Interviewer: The target is an ester cyclase from Tabrizicola sp. TH137: MRIFYETFNQNDPNLLDQIIAEDWVHIPAGQGEEPGREGFKKMIPGFAATFADGNLVIEDIVQEGNKVAVRSTYTAKQIGPFAGFPAKGREFTIMTIDIHEFNEEGMVQTTWHLEDWLGGLFQMGAFEQ

The starting nanobody, numbered sequentially, is: DVQLVESGGGLVQPGGSLRLSCAASGRTYKIFTVGWFRQAPGKEREFVVAINIIGDTYDAVSLEGRFTISRDNAKNTVYLQINSLRPEDTAVYYCASLNRVDLRDAEDPSEYDYWGQGTLVTVSS

Co-folded model of the target and the binder:
């Protein structure tokens, strides 16, 4: 299992010290996320409180130069409020895409990311009456 | 140029454990995948395990999960933890690097650009 993606699976923010730069840039930044590696680490407990049994599996990897694009599948169960919607305890599966740019020290300097949260919200029952 | 230096080899008893290190220097930003190979006396070089820069791994099936690879990009070092050592694990262990994150064909030694000098692991019988 991959250290960056294992951070979410094991809820261990200290794994990030091995792969992302201190001044790492997360694009887009999450709502309320402070800049840099330490800011991202602070978001992990809240993520773990929202989603149980998270499993992030890499499906495909594409490299051009110092950029690596990763397509993954994220499966979890909503156990806390998310995006203003209460938890209904449902399992969901979504696609994620990350583009990591590595610096000359071999650390991730920038990550652009996108998750299919709209698809996830439908699966979580957010728009049901 | 990339330089790779293995360390941590030695004489160990059956059932013991050993941690090998592969320290990289030079143009280390081009090291996207590191693989471990071993060569026992009189045998062909054998693939053990590989890890890429994002931590994805690919293991030789025959090794039954006794070999765990890890990577610390901040230290430019890859580690191989060998547990439950057996006499048949006696070999010279080599690390090698390639500038490709994709682990397809990572078991093929001809895919690798740079090689270390090797470190000897001897398991007493």

Designer: Every structure and mutation effect here is inferred from computer predictions, not measured.

Interviewer: What does the first candidate, p.Ile53Phe + p.Thr57Pro, do?

Designer: It is predicted to impair binding. In the binder's CDR2 loop, Ile53 originally rests against target Phe102, while Thr57 has no consistent partner. The mutant cannot be placed reliably, and neither mutation can be blamed alone. The starting sequence remains the template.

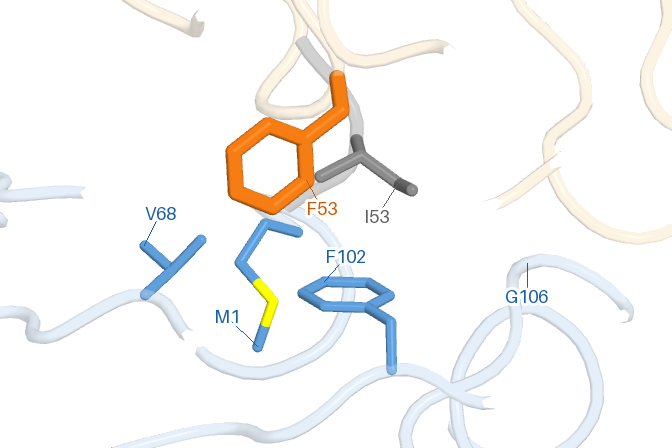
p.Ile53Phe near target Phe102 and Gly106, with the old side chain gray, the new one orange and target residues blue. Throughout, dashed lines are the polar contacts of just the one model drawn; the discussion ignores those that don't recur across predictions.

Interviewer: What about p.Ile54Lys?

Designer: Predicted binding is weaker, so the template stays. Binder Ile54 lies against target Ile61 and Phe102, whereas the lysine variant has no dependable pose. A charge is probably unwelcome among those nonpolar side chains.

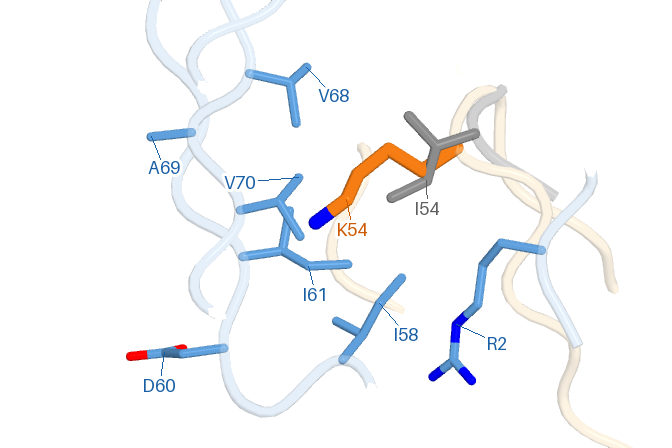
p.Ile54Lys overlaid on the template's pose, near target Ile61, Val68 and Val70.

Interviewer: And p.Phe32Trp, in CDR1?

Designer: The modelled interaction gets stronger, making this the template. Binder Phe32 touches target Gln63 and Val68; tryptophan keeps Gln63 and trades Val68 for Asn66 and Phe102. Its larger ring plausibly spans this mixed polar and aromatic surface better. Binder Asp56 also gains contact with target Ile61.

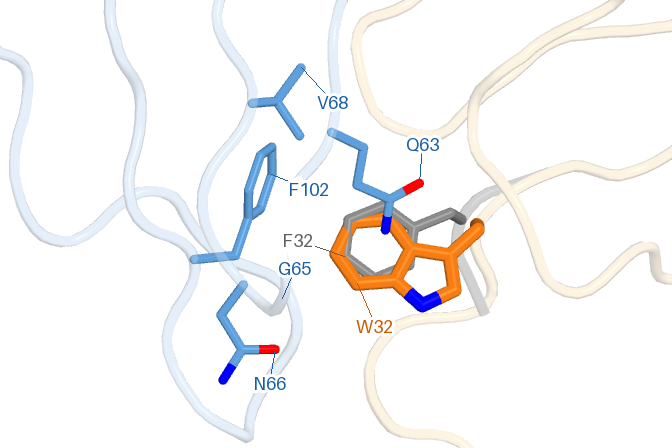
p.Phe32Trp beside target Gln63, Asn66, Val68 and Phe102.

Interviewer: How does p.Ile53Phe fare alone?

Designer: Predicted binding is much weaker, and the mutation is dropped. Binder Ile53 fits against target Phe102 and Gly106, but with phenylalanine no convincing complex emerges. The rigid ring may be too bulky so near the target's backbone.

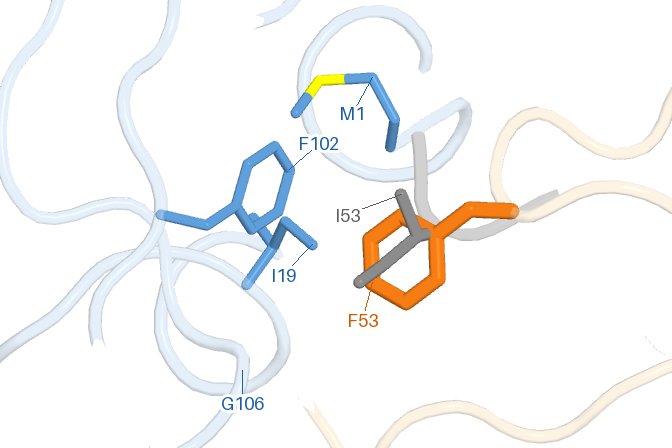
p.Ile53Phe beside target Ile19, Phe102 and Gly106.

Interviewer: What happens with p.Asp56Glu?

Designer: It is predicted to improve binding and joins the template. Both acidic side chains touch target Ile61, so the contacts don't show what the extra length contributes. Elsewhere, binder Lys30 now meets target Gly106, perhaps reflecting a small shift in fit.

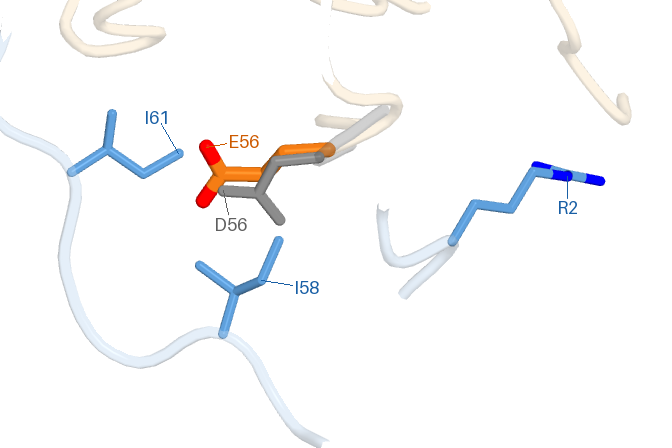
p.Asp56Glu near target Arg2, Ile58 and Ile61.

Interviewer: And p.Val101Ile, in CDR3?

Designer: The modelled interaction gets weaker, so valine stays. Both residues touch target Ile61 and Gln63 and hydrogen-bond to Gln63 through their backbone. Binder Ile101 and Trp32 additionally reach target Val68. These gains don't explain the decline; more contact need not mean a better fit.

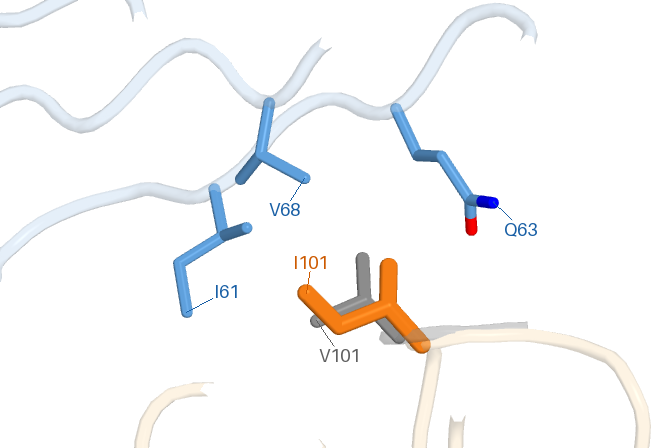
p.Val101Ile beside target Ile61, Gln63 and Val68.

Interviewer: What comes of p.Tyr29Gln + p.Thr57Pro?

Designer: Predicted binding is stronger, and both enter the template. Binder position 29 only grazes target Glu104, before and after. Binder Thr57 brushes target Met1 and Arg2, and proline just Arg2. Proline might stiffen the end of CDR2, but these faint contacts explain little, and neither mutation is isolated.

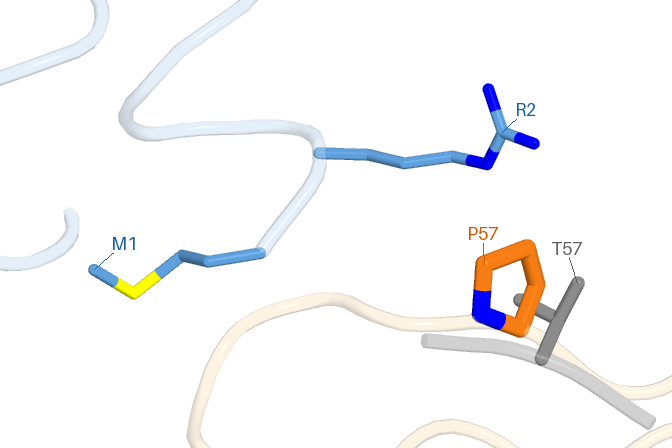
p.Thr57Pro near target Met1 and Arg2.

Interviewer: How about p.Arg100Pro + p.Val101Ala?

Designer: The pair is predicted to impair binding severely and is discarded. Binder Arg100 hardly reaches target Gln63, but Val101 contacts target Ile61, Gln63 and Val68. The mutant's placement is uncertain. Alanine removes nonpolar surface, and proline could distort the neighboring backbone that bonds to Gln63.

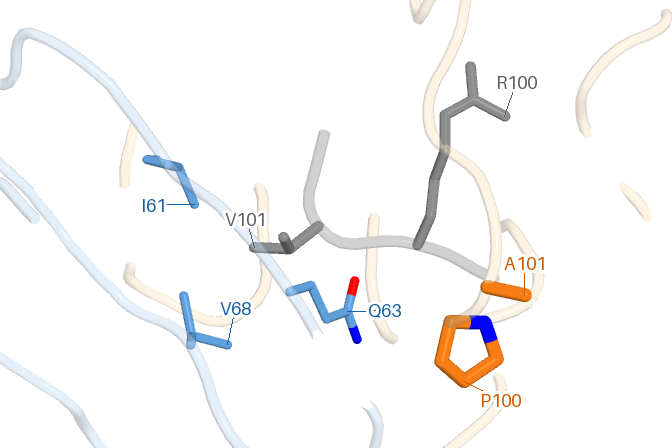
p.Arg100Pro + p.Val101Ala overlaid on the template's pose, near target Ile61, Gln63 and Val68.

Interviewer: And p.Lys30Arg + p.Gly55Trp?

Designer: The modelled interaction gets much stronger, giving a new template. Binder Gly55 merely skims target Arg2. Trp55 makes a backbone hydrogen bond to it and settles against target Ile3, Gln18 and Ile19. In the binder's framework, Asn73 gains contact with target Ile19, and Ala74 forms a backbone-to-backbone hydrogen bond with target Gln18.

Meanwhile, binder Arg30 has no steady partner, giving up lysine's hydrogen bonds to target Asn66 and the Asn103 backbone, and its contact with Gly106. Burying the large tryptophan ring looks the likelier source of the gain, though the mutations arrive together.

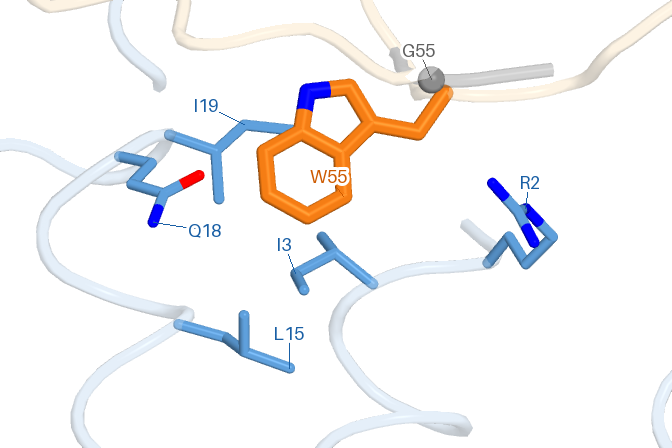
p.Gly55Trp among target Arg2, Ile3, Gln18 and Ile19.

Interviewer: What does p.Trp32Ile + p.Ile51Gly do?

Designer: Predicted binding is far weaker, so the template stands. Binder Trp32 covers target Gln63, Asn66 and Phe102, while binder Ile51 scarcely meets target Arg2. No reliable pose remains. Isoleucine lacks the ring's reach, and glycine may loosen the base of CDR2.

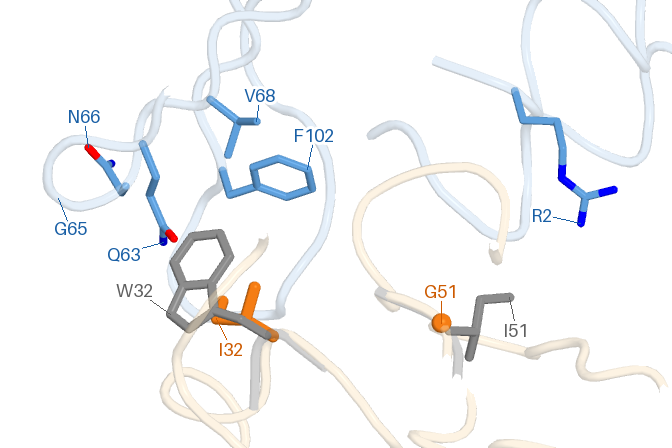
p.Trp32Ile + p.Ile51Gly overlaid on the template's pose, near target Arg2, Gln63, Asn66 and Phe102.

Interviewer: And p.Ile54Thr + p.Val101Thr?

Designer: This is predicted to impair binding greatly, and neither is kept. Binder Ile54 nestles among target Ile61, Val70 and Phe102, and binder Val101 meets target Gln63 and Val68. The mutant has no clear docking position. Either new hydroxyl could be costly to bury without a partner.

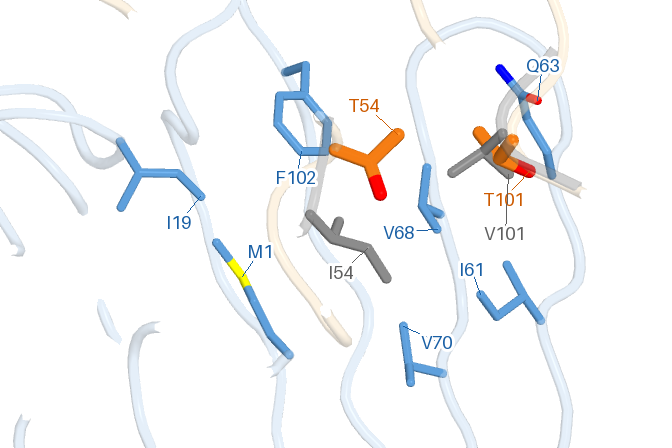
p.Ile54Thr + p.Val101Thr overlaid on the template's pose, near target Ile61, Gln63, Val70 and Phe102.

Interviewer: How does p.Trp32Leu + p.Ile53Thr fare?

Designer: The modelled interaction gets far weaker, leaving the template unchanged. Binder Trp32 and Ile53 both lean on target Phe102, and the mutant finds no settled arrangement. Shrinking one and making the other polar may strip nonpolar cover from that ring.

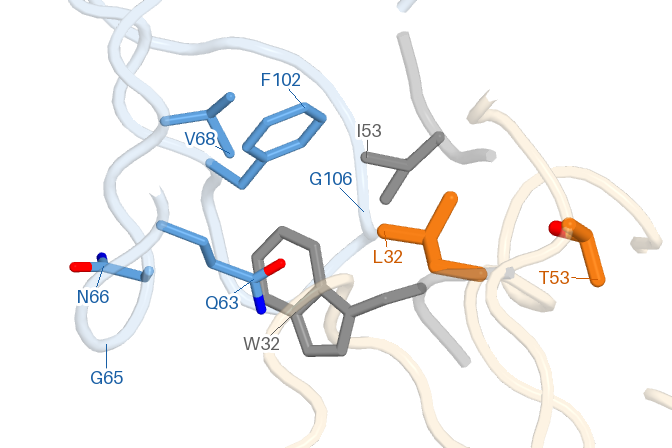
p.Trp32Leu + p.Ile53Thr near target Gln63, Asn66, Phe102 and Gly106.

Interviewer: What about p.Ile54Asn + p.Arg100Lys?

Designer: Predicted binding is much weaker, and the pair is set aside. The pose becomes uncertain. Lysine preserves the charge at a peripheral binder position, so suspicion falls on asparagine, which would put a polar amide against target Ile61, Val70 and Phe102.

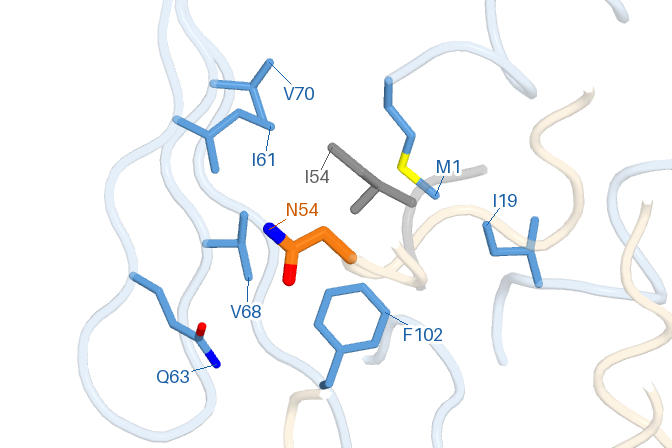
p.Ile54Asn overlaid on the template's pose, near target Ile61, Val70 and Phe102.

Interviewer: And p.Ile53Phe on the present template?

Designer: It is again predicted to impair binding sharply, so isoleucine stays. Its fit against target Phe102 and Gly106 gives way to an unreliable placement. The intervening mutations apparently make no room for a ring.

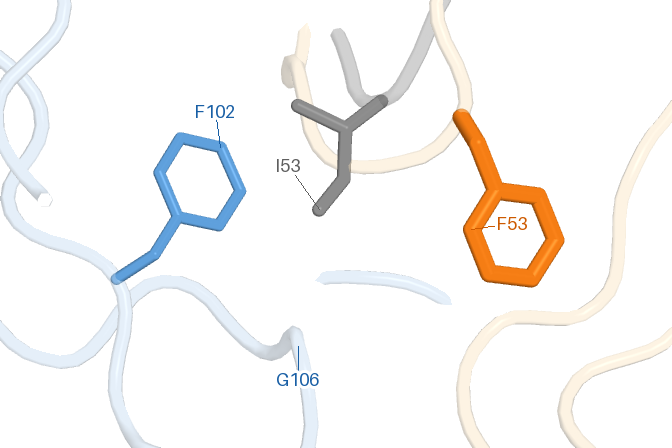
p.Ile53Phe overlaid on the template's pose, beside target Phe102 and Gly106.

Interviewer: What happens with p.Gln29Tyr + p.Val101Thr?

Designer: Predicted binding is about the same, and the template is retained. Either residue at binder position 29 touches target Glu104. Binder Thr101 contacts target Ile61 and Val68, keeps the backbone bond to Gln63 and adds another hydrogen bond to it, possibly offsetting the hydroxyl's burial. Binder Arg30 also reaches target Gly106. This tolerance suggests that position 54 is the main problem in the earlier double-threonine candidate.

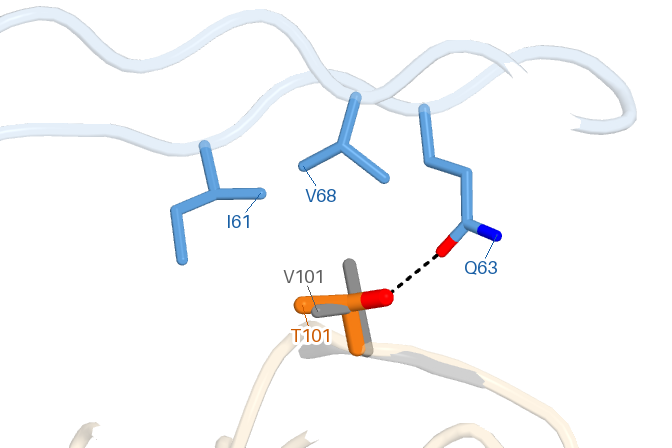
p.Val101Thr beside target Ile61, Gln63 and Val68.

Interviewer: And p.Trp32Met + p.Glu56Phe?

Designer: The modelled interaction gets much weaker, so neither carries forward. Binder Met32 keeps target Gln63 but loses Asn66 and Phe102. Binder Phe56 touches target Ile61 as well as Ile58, and binder Gln29 gains hydrogen bonds to the target backbone at Phe102 and Asn103. However, binder Trp55 loses its bond to target Arg2 and its contact with Ile3. The losses seem to outweigh the gains, though either mutation could be responsible.

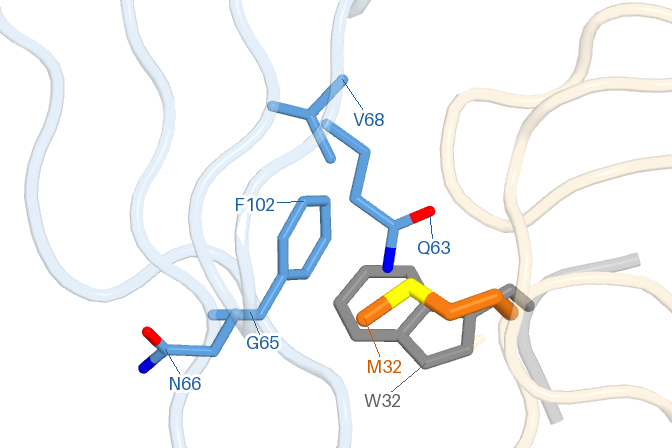
p.Trp32Met near target Gln63, Asn66 and Phe102.

Interviewer: What does p.Arg100Ile do?

Designer: It leaves predicted binding essentially unchanged, and the template keeps arginine. Both side chains only brush target Gln63, suggesting that the charge matters little. Binder Trp55 loses contact with target Ile3 without evident cost.

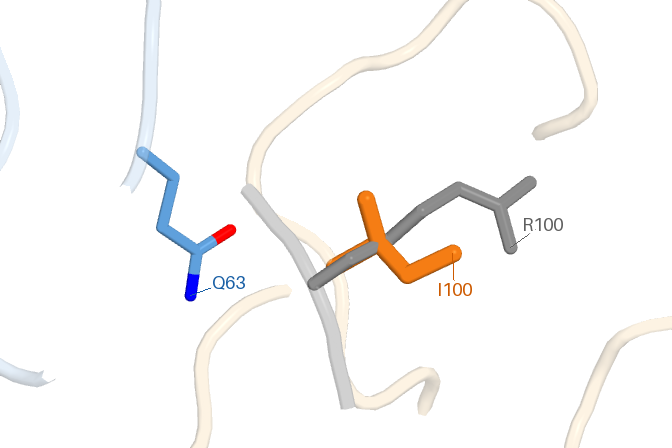
p.Arg100Ile near target Gln63.

Interviewer: How about p.Ile54Ser + p.Arg100Tyr?

Designer: Predicted binding is far weaker, and the candidate is dropped. No trustworthy pose emerges. Small, polar serine probably cannot replace isoleucine against target Ile61, Val70 and Phe102, although the tyrosine may contribute too.

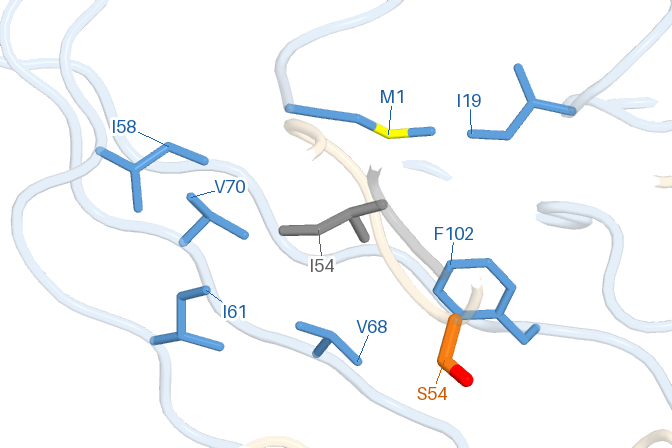
p.Ile54Ser overlaid on the template's pose, near target Ile61, Val70 and Phe102.

Interviewer: Which design is best overall?

Designer: The template carrying p.Tyr29Gln + p.Lys30Arg + p.Phe32Trp + p.Gly55Trp + p.Asp56Glu + p.Thr57Pro. Its interface is confidently modelled, and predicted binding is much stronger than at the start. Its sequence is: DVQLVESGGGLVQPGGSLRLSCAASGRTQRIWTVGWFRQAPGKEREFVVAINIIWEPYDAVSLEGRFTISRDNAKNTVYLQINSLRPEDTAVYYCASLNRVDLRDAEDPSEYDYWGQGTLVTVSS

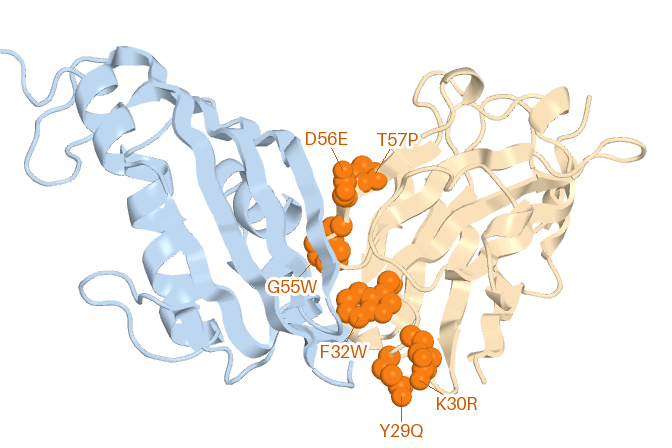
The final complex, with the target pale blue, the binder pale orange and side chains that differ from the start as orange spheres.

Interviewer: What does this target want from a binder?

Designer: The predictions favor well-fitted nonpolar cover over target Ile61, Val68, Val70 and Phe102. On the binder, that means tryptophan at 32, isoleucines at 53 and 54, and a small branched residue at 101 whose backbone bonds to target Gln63. They also favor binder Glu56 over aspartate, and the pairs Gln29 with Pro57 and Arg30 with Trp55. That tryptophan extends the interface around target Gln18 and Ile19, beside binder framework residues 72 to 74.

They disfavor phenylalanine at binder position 53, isoleucine at 101, and proline at 100 combined with alanine at 101. Every candidate that replaces Trp32 with a smaller side chain, or puts a polar or charged one at 54, is also predicted to bind more weakly, though most of those carry a second mutation.